# A minibinder against an archaeal thymidylate kinase

The target is a probable thymidylate kinase from Archaea, possibly one domain of the full protein.

Target sequence: MNLYMFIVFEGIDGAGKGTQAKMLAFWLRKRGYEVFLTKEPTNGEVGKLIKKILKKDEINPRSIALLFAADRAEHVDRIKKELDMGKIVLSERYLLSSLAYQGASGLELEWIYEINKFAIKPDLTIYLDIPPEVGLKRIKSRDLREFFERVEFLVKVREIYHTLINKEENIIVIDATKDIGDIQREIRRRLLL

The site spanned helices, strands and loops, and was approached with a 63-residue minibinder.

Starting design: MQKITAEIMEELMERYGPSEEDLLDLLRIFREFDEDYDEEDLEGEEFDLDLVEFMLRFDYGDD

In silico complex, binder last:
Amino acid sequence: MNLYMFIVFEGIDGAGKGTQAKMLAFWLRKRGYEVFLTKEPTNGEVGKLIKKILKKDEINPRSIALLFAADRAEHVDRIKKELDMGKIVLSERYLLSSLAYQGASGLELEWIYEINKFAIKPDLTIYLDIPPEVGLKRIKSRDLREFFERVEFLVKVREIYHTLINKEENIIVIDATKDIGDIQREIRRRLLL
Amino acid sequence: MQKITAEIMEELMERYGPSEEDLLDLLRIFREFDEDYDEEDLEGEEFDLDLVEFMLRFDYGDD
């Protein structure tokens, strides 16, 4: 039986990554596993700066990409420590998020890979697939104009995600339009045996 | 986002059957994400009682 130790949840906004990660963490802990539940951007100094910048603005896409890479470099050090302690690590978002979102912003994927060369490979990625308009409707939006602009952008993000996941063997693709419970049952089924 | 009072914790344990330690472990999972606060969470990552009850029903509910 292969035990996955570093598991990443990927998908566009509204796919339910955080909910599924919390549910899986709770279930694994009840089964006797130690679990480190985390996400990117992190709550570290670089992660906080990213969150602040994303609220404001028009900033150079390369600057944002470099900040995500910096935050990830700190995060990888933490992830390695938790893995060395024998914990399962569950992360909401990781390297594929940078590739999908920053690629959709017009940056070359080769360059995004290069600035993230230090990133360790997850044992498993759980990709929650959802159409952008469905995902965004699950999320309260304050601005209808932003809604349509976000749909257009997330279509590009999803297209890049689909390209990336087709090249990898350690990815589970799940239809995230299903009920939260059905998604979680599928995740657990794919992990158990 | 809502705080869970002692009365609410007692009701959850009576209704769904987790131990106090299991319920506290569940709540700590939510706190771990709150300390990682996403900027404008799209509503979804916030701690709420509805999700807590769903998770308890999902793992402790009678079939």

On the target, Met23, Phe26 and Ile180 offered nonpolar surface, flanked by Lys22, Arg29, Arg185 and Arg188, while Leu37, Lys39 and Glu92 lay on strands. The binder's second and third helices faced this site. All structures and binding outcomes here were computed by structure prediction, and none was measured experimentally. Each mutant was made from the working design, the best so far, and compared with it. Mutations always refer to the binder.

## Binder position 58 and the second helix

Phe30→Tyr, Asp36→Asn and Phe58→Met together were strongly disfavored by the calculation. Phe58 had lain against the target's Met23, Gly181, Gln184, Arg185 and Arg188, and methionine failed to reach Met23. Tyr30 only grazed the target's Lys22, where phenylalanine had packed, and position 36 had no steady partner. Looser packing on both helices was a plausible cause.

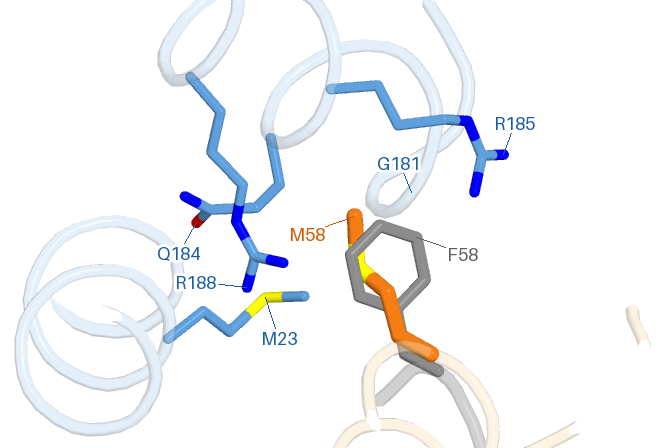
Phe58→Met near target Met23, Gln184, Arg185 and Arg188, with the old side chain gray, the new one orange and target residues blue. In every panel, a dashed line is a polar contact in that particular model; the description keeps to bonds found in a majority of the models.

The calculation disfavored Glu35→Arg, Glu43→Ile and Phe58→Leu. Leu58 retained only the target's Gln184 and Arg185, suggesting that it covered this surface less well than a flat ring. Arg35 lost a backbone hydrogen bond to the target's Asn43, while the binder's own position 43 stayed out of contact.

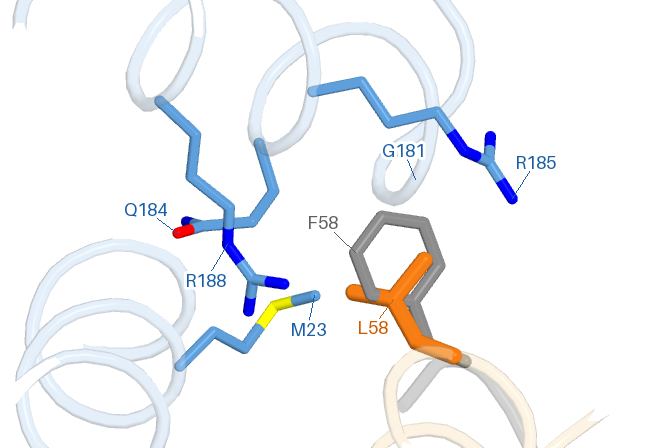
Phe58→Leu beside target Met23, Gln184 and Arg185.

Combining Phe30→Arg, Leu42→Glu and Glu45→Ser was heavily disfavored, and the binder could not be placed reliably. Only Phe30 had been in steady contact. Arginine there may have been repelled by the target's Lys22, although the loop mutations could also have contributed.

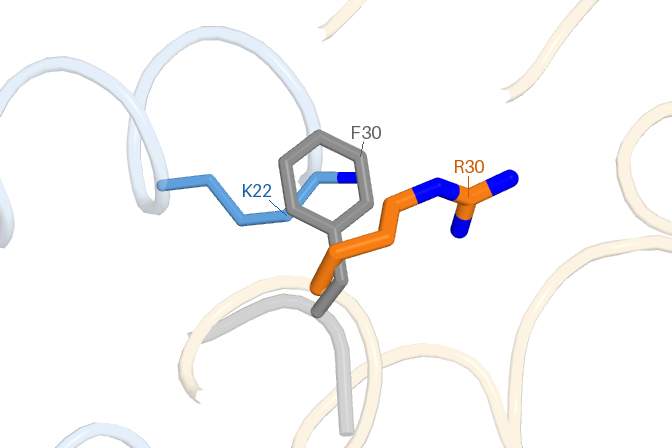
Phe30→Arg with target Lys22.

A mutant carrying Asp36→Ser, Phe54→Leu and Phe58→Glu was disfavored. Leu54 still met the target's Met23 and Ile180, and Ser36 remained free. Glu58 formed a salt bridge with the target's Arg185 but gave up the ring's other partners. An exposed ion pair, competing with water, probably could not replace that broad packing.

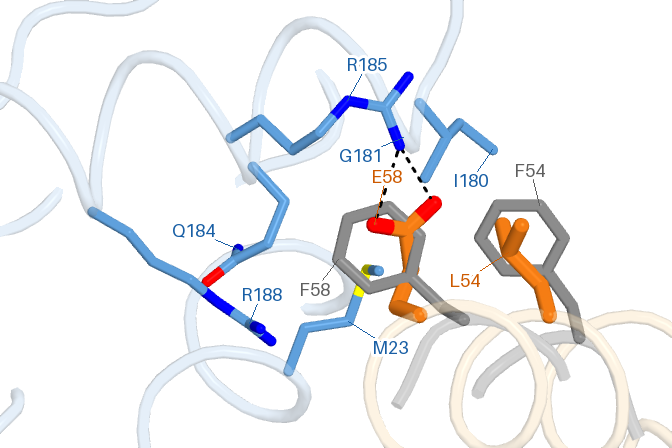
Phe58→Glu and Phe54→Leu among target Met23, Ile180 and Arg185.

Ile29→Val, Phe30→Tyr and Glu45→Leu were disfavored as a set. Shortening residue 29 exchanged the target's Ala25 and Phe26 for Leu37 while keeping Lys22. Tyr30 still packed against that lysine, and Leu45 had no steady partner. These contacts did not single out a cause.

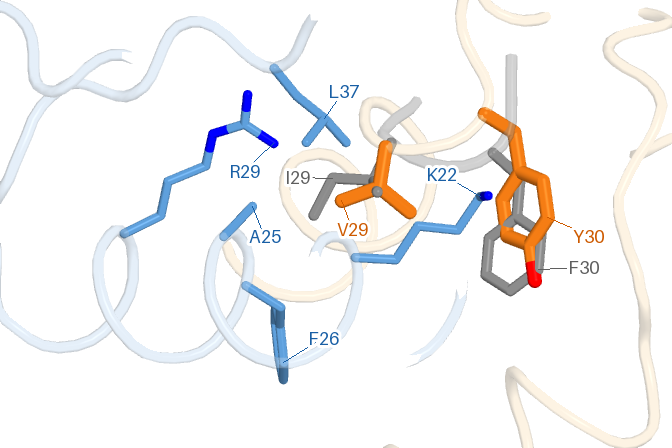
Ile29→Val and Phe30→Tyr near target Lys22, Ala25, Phe26 and Leu37.

## The third helix and target Met23

With Glu45→His, Met55→Leu and Phe58→Leu, the design was strongly disfavored and had no dependable binding mode. Met55 had reached the target's Lys22, Met23 and Phe26. Branched leucine may have fitted less well than flexible methionine, compounding the loss of the ring at 58.

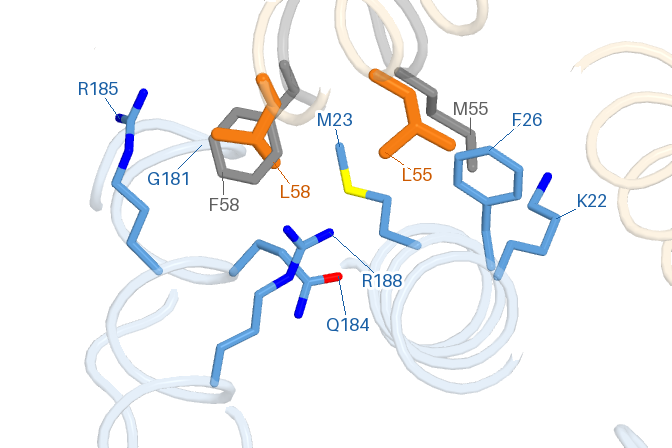
Phe58→Leu and Met55→Leu by target Lys22, Met23, Phe26 and Arg185.

The calculation also disfavored Asp38→Arg, Glu39→Leu and Phe54→Ile. Neither loop position engaged the target. Ile54 kept the target's Ile180 but lost Met23, perhaps for lack of reach, and the binder's Tyr60 slipped off the target's Lys30.

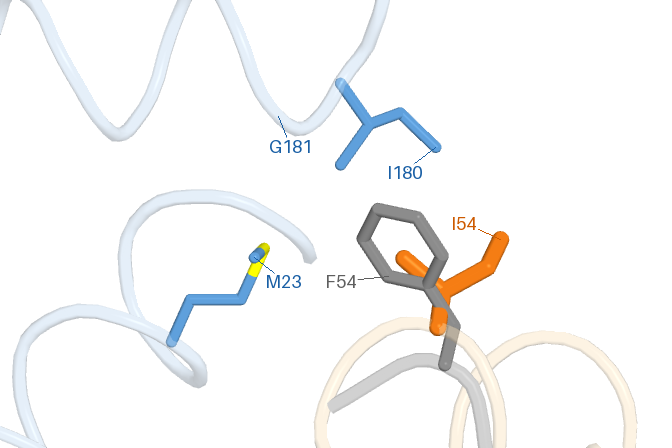
Phe54→Ile beside target Met23 and Ile180.

## Binder position 32 and the target's Arg29

Glu32→Pro, Phe33→Trp and Asp38→Ser made a disfavored mutant. Pro32 lost the salt bridge to the target's Arg29 and, lacking an amide hydrogen, may have strained the helix. Phe33 had nestled among the target's Gly18, Lys22, Leu37, Lys39 and Glu92, whereas bulkier tryptophan kept only Lys39. The binder shifted, and its Asp25 took over the bridge to Arg29.

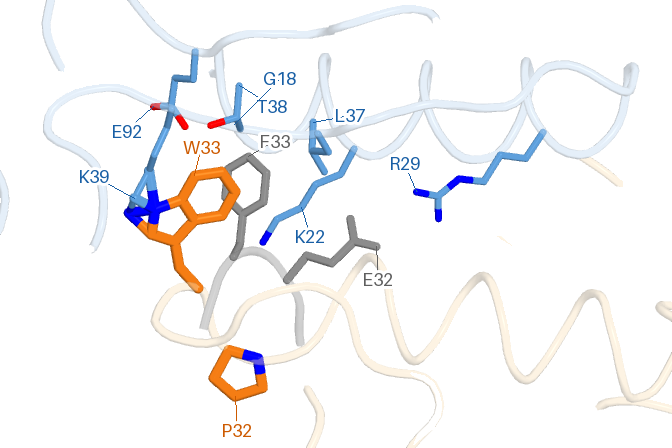
Phe33→Trp and Glu32→Pro near target Lys22, Arg29, Leu37 and Lys39.

Asp22→Glu, Glu32→Asn and Phe58→Trp were sharply disfavored, leaving the binder's position uncertain. Asp22 had only brushed the target's Phe26. Neutral Asn32 could not form the old salt bridge, and Trp58 may have been too large, so aromatic character alone might not suffice there.

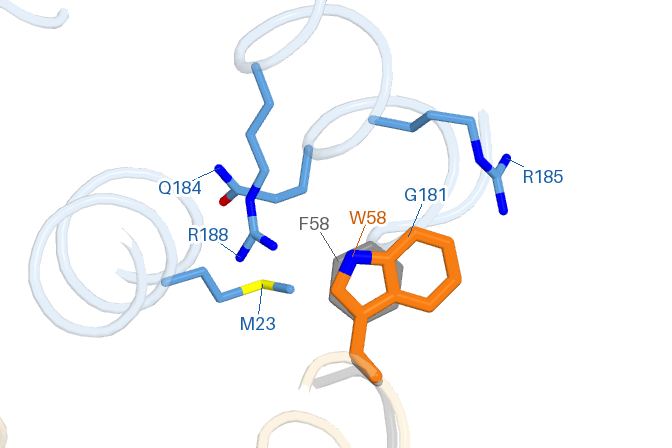
Phe58→Trp with target Met23, Gly181, Arg185 and Arg188.

The combination of Glu32→Ile, Glu45→Arg and Tyr60→Asp was disfavored by the calculation. Ile32 merely grazed the target's Asn43, and the binder's Asp25 again paired with the target's Arg29. Tyr60 had rested on the target's Phe26 and Lys30, but short, charged aspartate held neither, a likely cost.

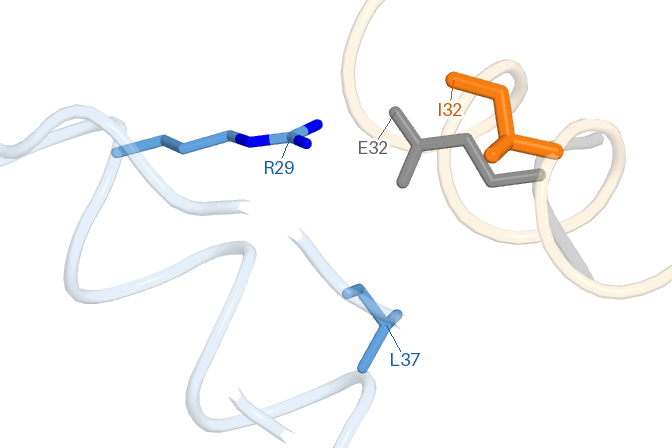
Glu32→Ile near target Arg29 and Leu37.

## The binder's loop and position 60

Glu39→Asp, Leu42→Phe and Glu45→Tyr were neither favored nor disfavored, and the starting sequence remained the working design. None of these loop positions made steady contact before or after, so the added rings apparently had no target surface to cover.

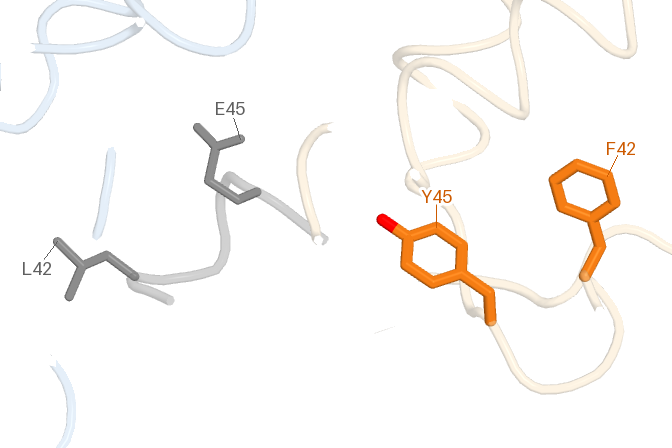
Glu45→Tyr and Leu42→Phe, with the old binder laid onto the new pose and no target residue close enough to draw.

The calculation strongly disfavored Glu39→Ser, Phe58→Gln and Tyr60→Glu. Gln58 only skimmed the target's Met23, Gly181 and Arg188, Glu60 lost its hold, and the binder's Met55 left the target's Lys22. Replacing both rings with polar groups probably removed much of the third helix's hydrophobic packing.

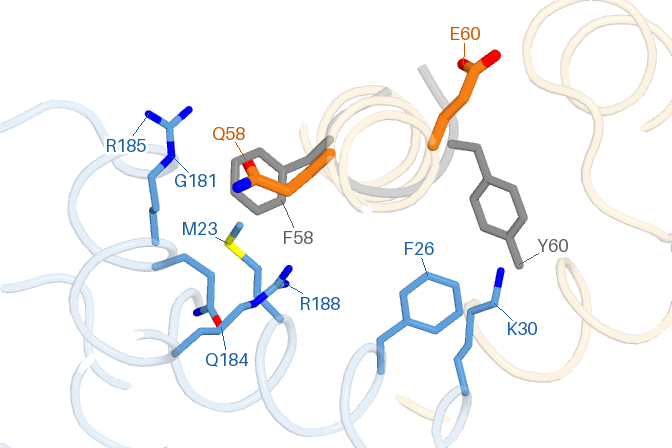
Phe58→Gln and Tyr60→Glu near target Met23, Phe26, Lys30 and Arg188.

## The second helix against the target's strands

Phe33→Asp, Glu45→Ala and Tyr60→Phe left the prediction essentially unchanged and were not kept. In a shifted pose, Asp33 traded most of the ring's packing for a salt bridge to the target's Lys39 and a backbone hydrogen bond to Asn43. Phe60 still covered the target's Phe26, and the binder's Asp22 paired with the target's Lys30. Polar gains may have balanced the lost packing.

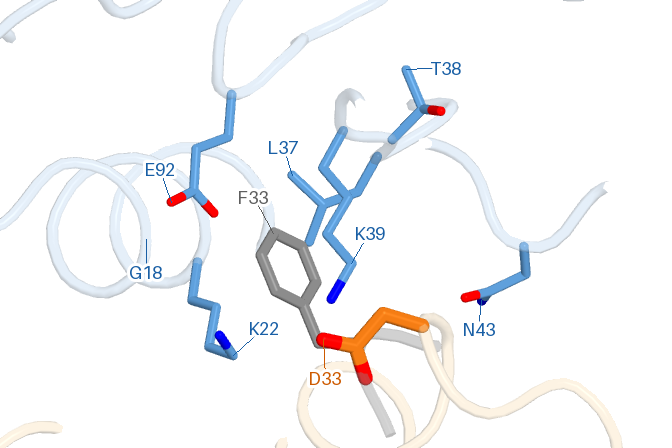
Phe33→Asp among target Lys22, Lys39, Asn43 and Glu92.

Phe33→His, Asp36→Gly and Glu39→Gly were favored by the calculation, and all three entered the working design. His33 preserved packing against the target's Gly18, Lys22, Leu37 and Lys39, and added hydrogen bonds to Lys22 and Glu92. A compact ring that both donates and accepts hydrogen bonds plausibly suited this charged pocket. Gly36 just brushed the target's Asn43 and Gly39 had no steady partner, but either might have helped by freeing the loop.

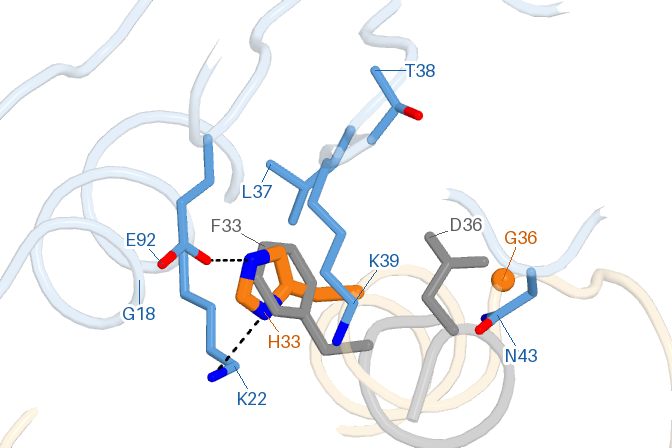
Phe33→His and Asp36→Gly near target Lys22, Lys39, Asn43 and Glu92.

Ile29→Val, Glu32→Met and Glu35→Thr were strongly favored and were carried forward as the new working design. Met32 gave up the bridge to the target's Arg29 and packed against Phe36 and Leu37, a fit that its long, unbranched chain may explain. Val29 lay on the target's Lys22, Ala25 and Phe26, and Thr35 kept the backbone hydrogen bond to Asn43. The binder's Asp25 and Asp38 gained salt bridges to the target's Arg29 and Lys87, respectively. Binder Asp34 exchanged a bridge to target Lys22 for a backbone hydrogen bond to Asn43, while His33 lost its backbone bond to target Lys39. No single mutation could be credited.

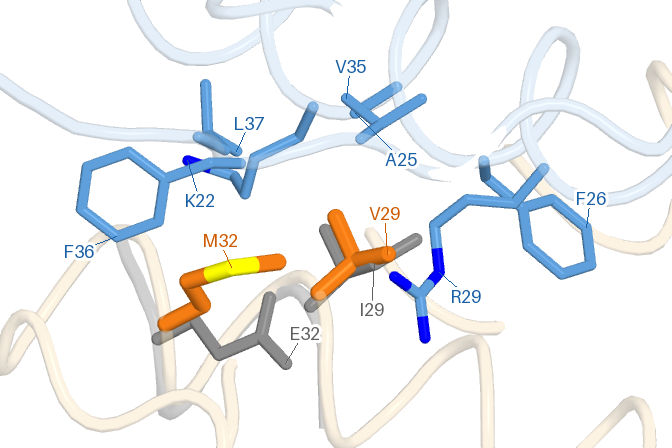
Ile29→Val and Glu32→Met beside target Phe26, Arg29, Phe36 and Leu37.

## The third helix and its flanking residues

Asp34→His, Phe54→Leu and Asp59→Gly were heavily disfavored, with no trustworthy placement of the binder. Asp34 had bonded to the target's Asn43, Phe54 had covered Met23 and Ile180, and Asp59 had paired with Arg188. Glycine removed that charge and may also have loosened the helix.

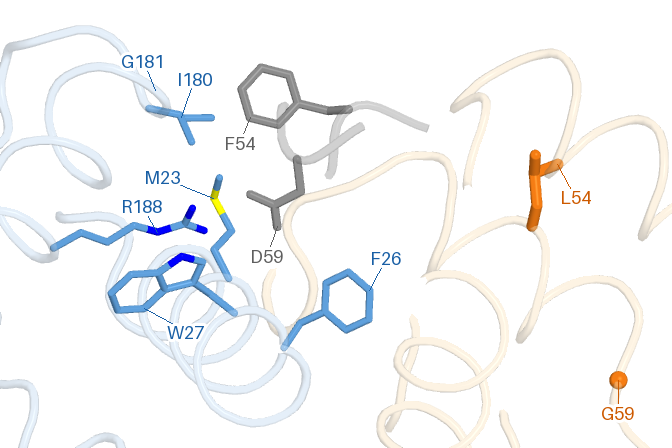
Phe54→Leu and Asp59→Gly near target Met23, Ile180 and Arg188, with the mutant laid onto the earlier design's pose.

The calculation strongly disfavored Leu51→Met, Met55→Ala and Tyr60→Glu, and again found no reliable pose. Leu51 had been peripheral, but Met55 and Tyr60 had both covered the target's Phe26, with Tyr60 also hydrogen bonding to Lys30. Alanine and glutamate probably left that nonpolar surface bare.

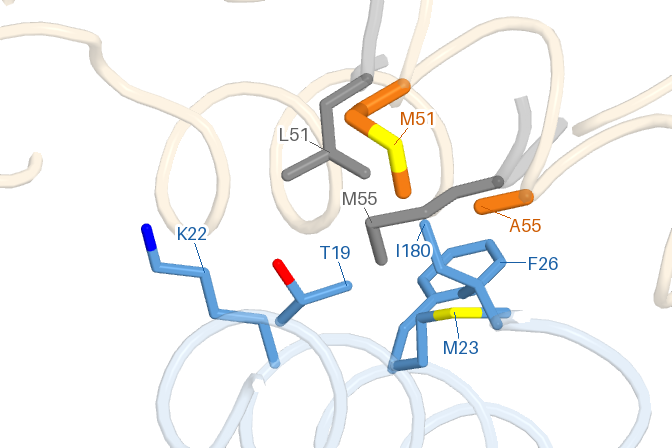
Met55→Ala and Leu51→Met by target Thr19, Lys22, Met23 and Phe26.

Asp22→Val, Phe54→Gln and Phe58→Leu were disfavored. Val22 gained packing on the target's Phe26, and the binder's Asp59 gained a bridge to the target's Lys30. However, Gln54 and Leu58 both lost the target's Met23, which apparently outweighed those gains.

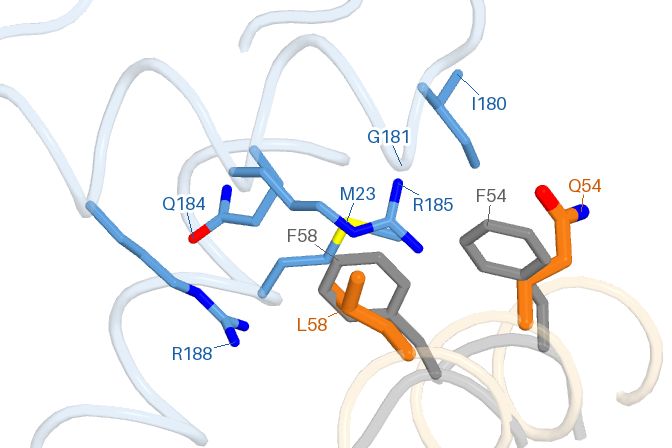
Phe58→Leu and Phe54→Gln among target Met23, Ile180 and Arg185.

## What the target wants from a binder

The best design carried Val29, Met32, His33, Thr35, Gly36 and Gly39, and was strongly favored over the start, with a confidently predicted interface.

Final design: MQKITAEIMEELMERYGPSEEDLLDLLRVFRMHDTGYDGEDLEGEEFDLDLVEFMLRFDYGDD

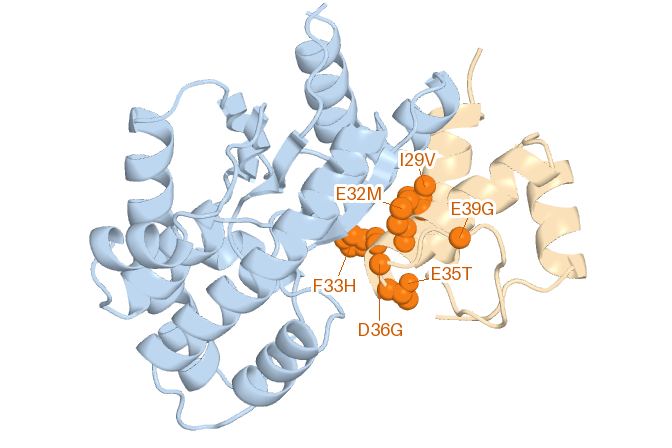
The final complex, with the target pale blue, the binder pale orange and side chains that differ from the start as orange spheres.

The predictions favored hydrophobic cover for the target's Met23 and Phe26, supplied by binder Phe54, Met55, Phe58 and a ring at 60. On the second helix, they favored Phe30 against target Lys22, a small hydrophobe at 29, methionine at 32 reaching the strand, and histidine at 33 between target Lys22 and Glu92. Binder aspartates at 25, 38 and 59 complemented the target's Arg29, Lys87 and Arg188, although Asp38 also sat near the like-charged Glu82.

Because mutations came in groups, individual preferences remained inferences. The predictions argued against replacing Phe30, Phe54, Met55 or Phe58, putting an acid at 60, or introducing proline at 32 with tryptophan at 33. Rings at loop positions 42 and 45 brought no predicted benefit.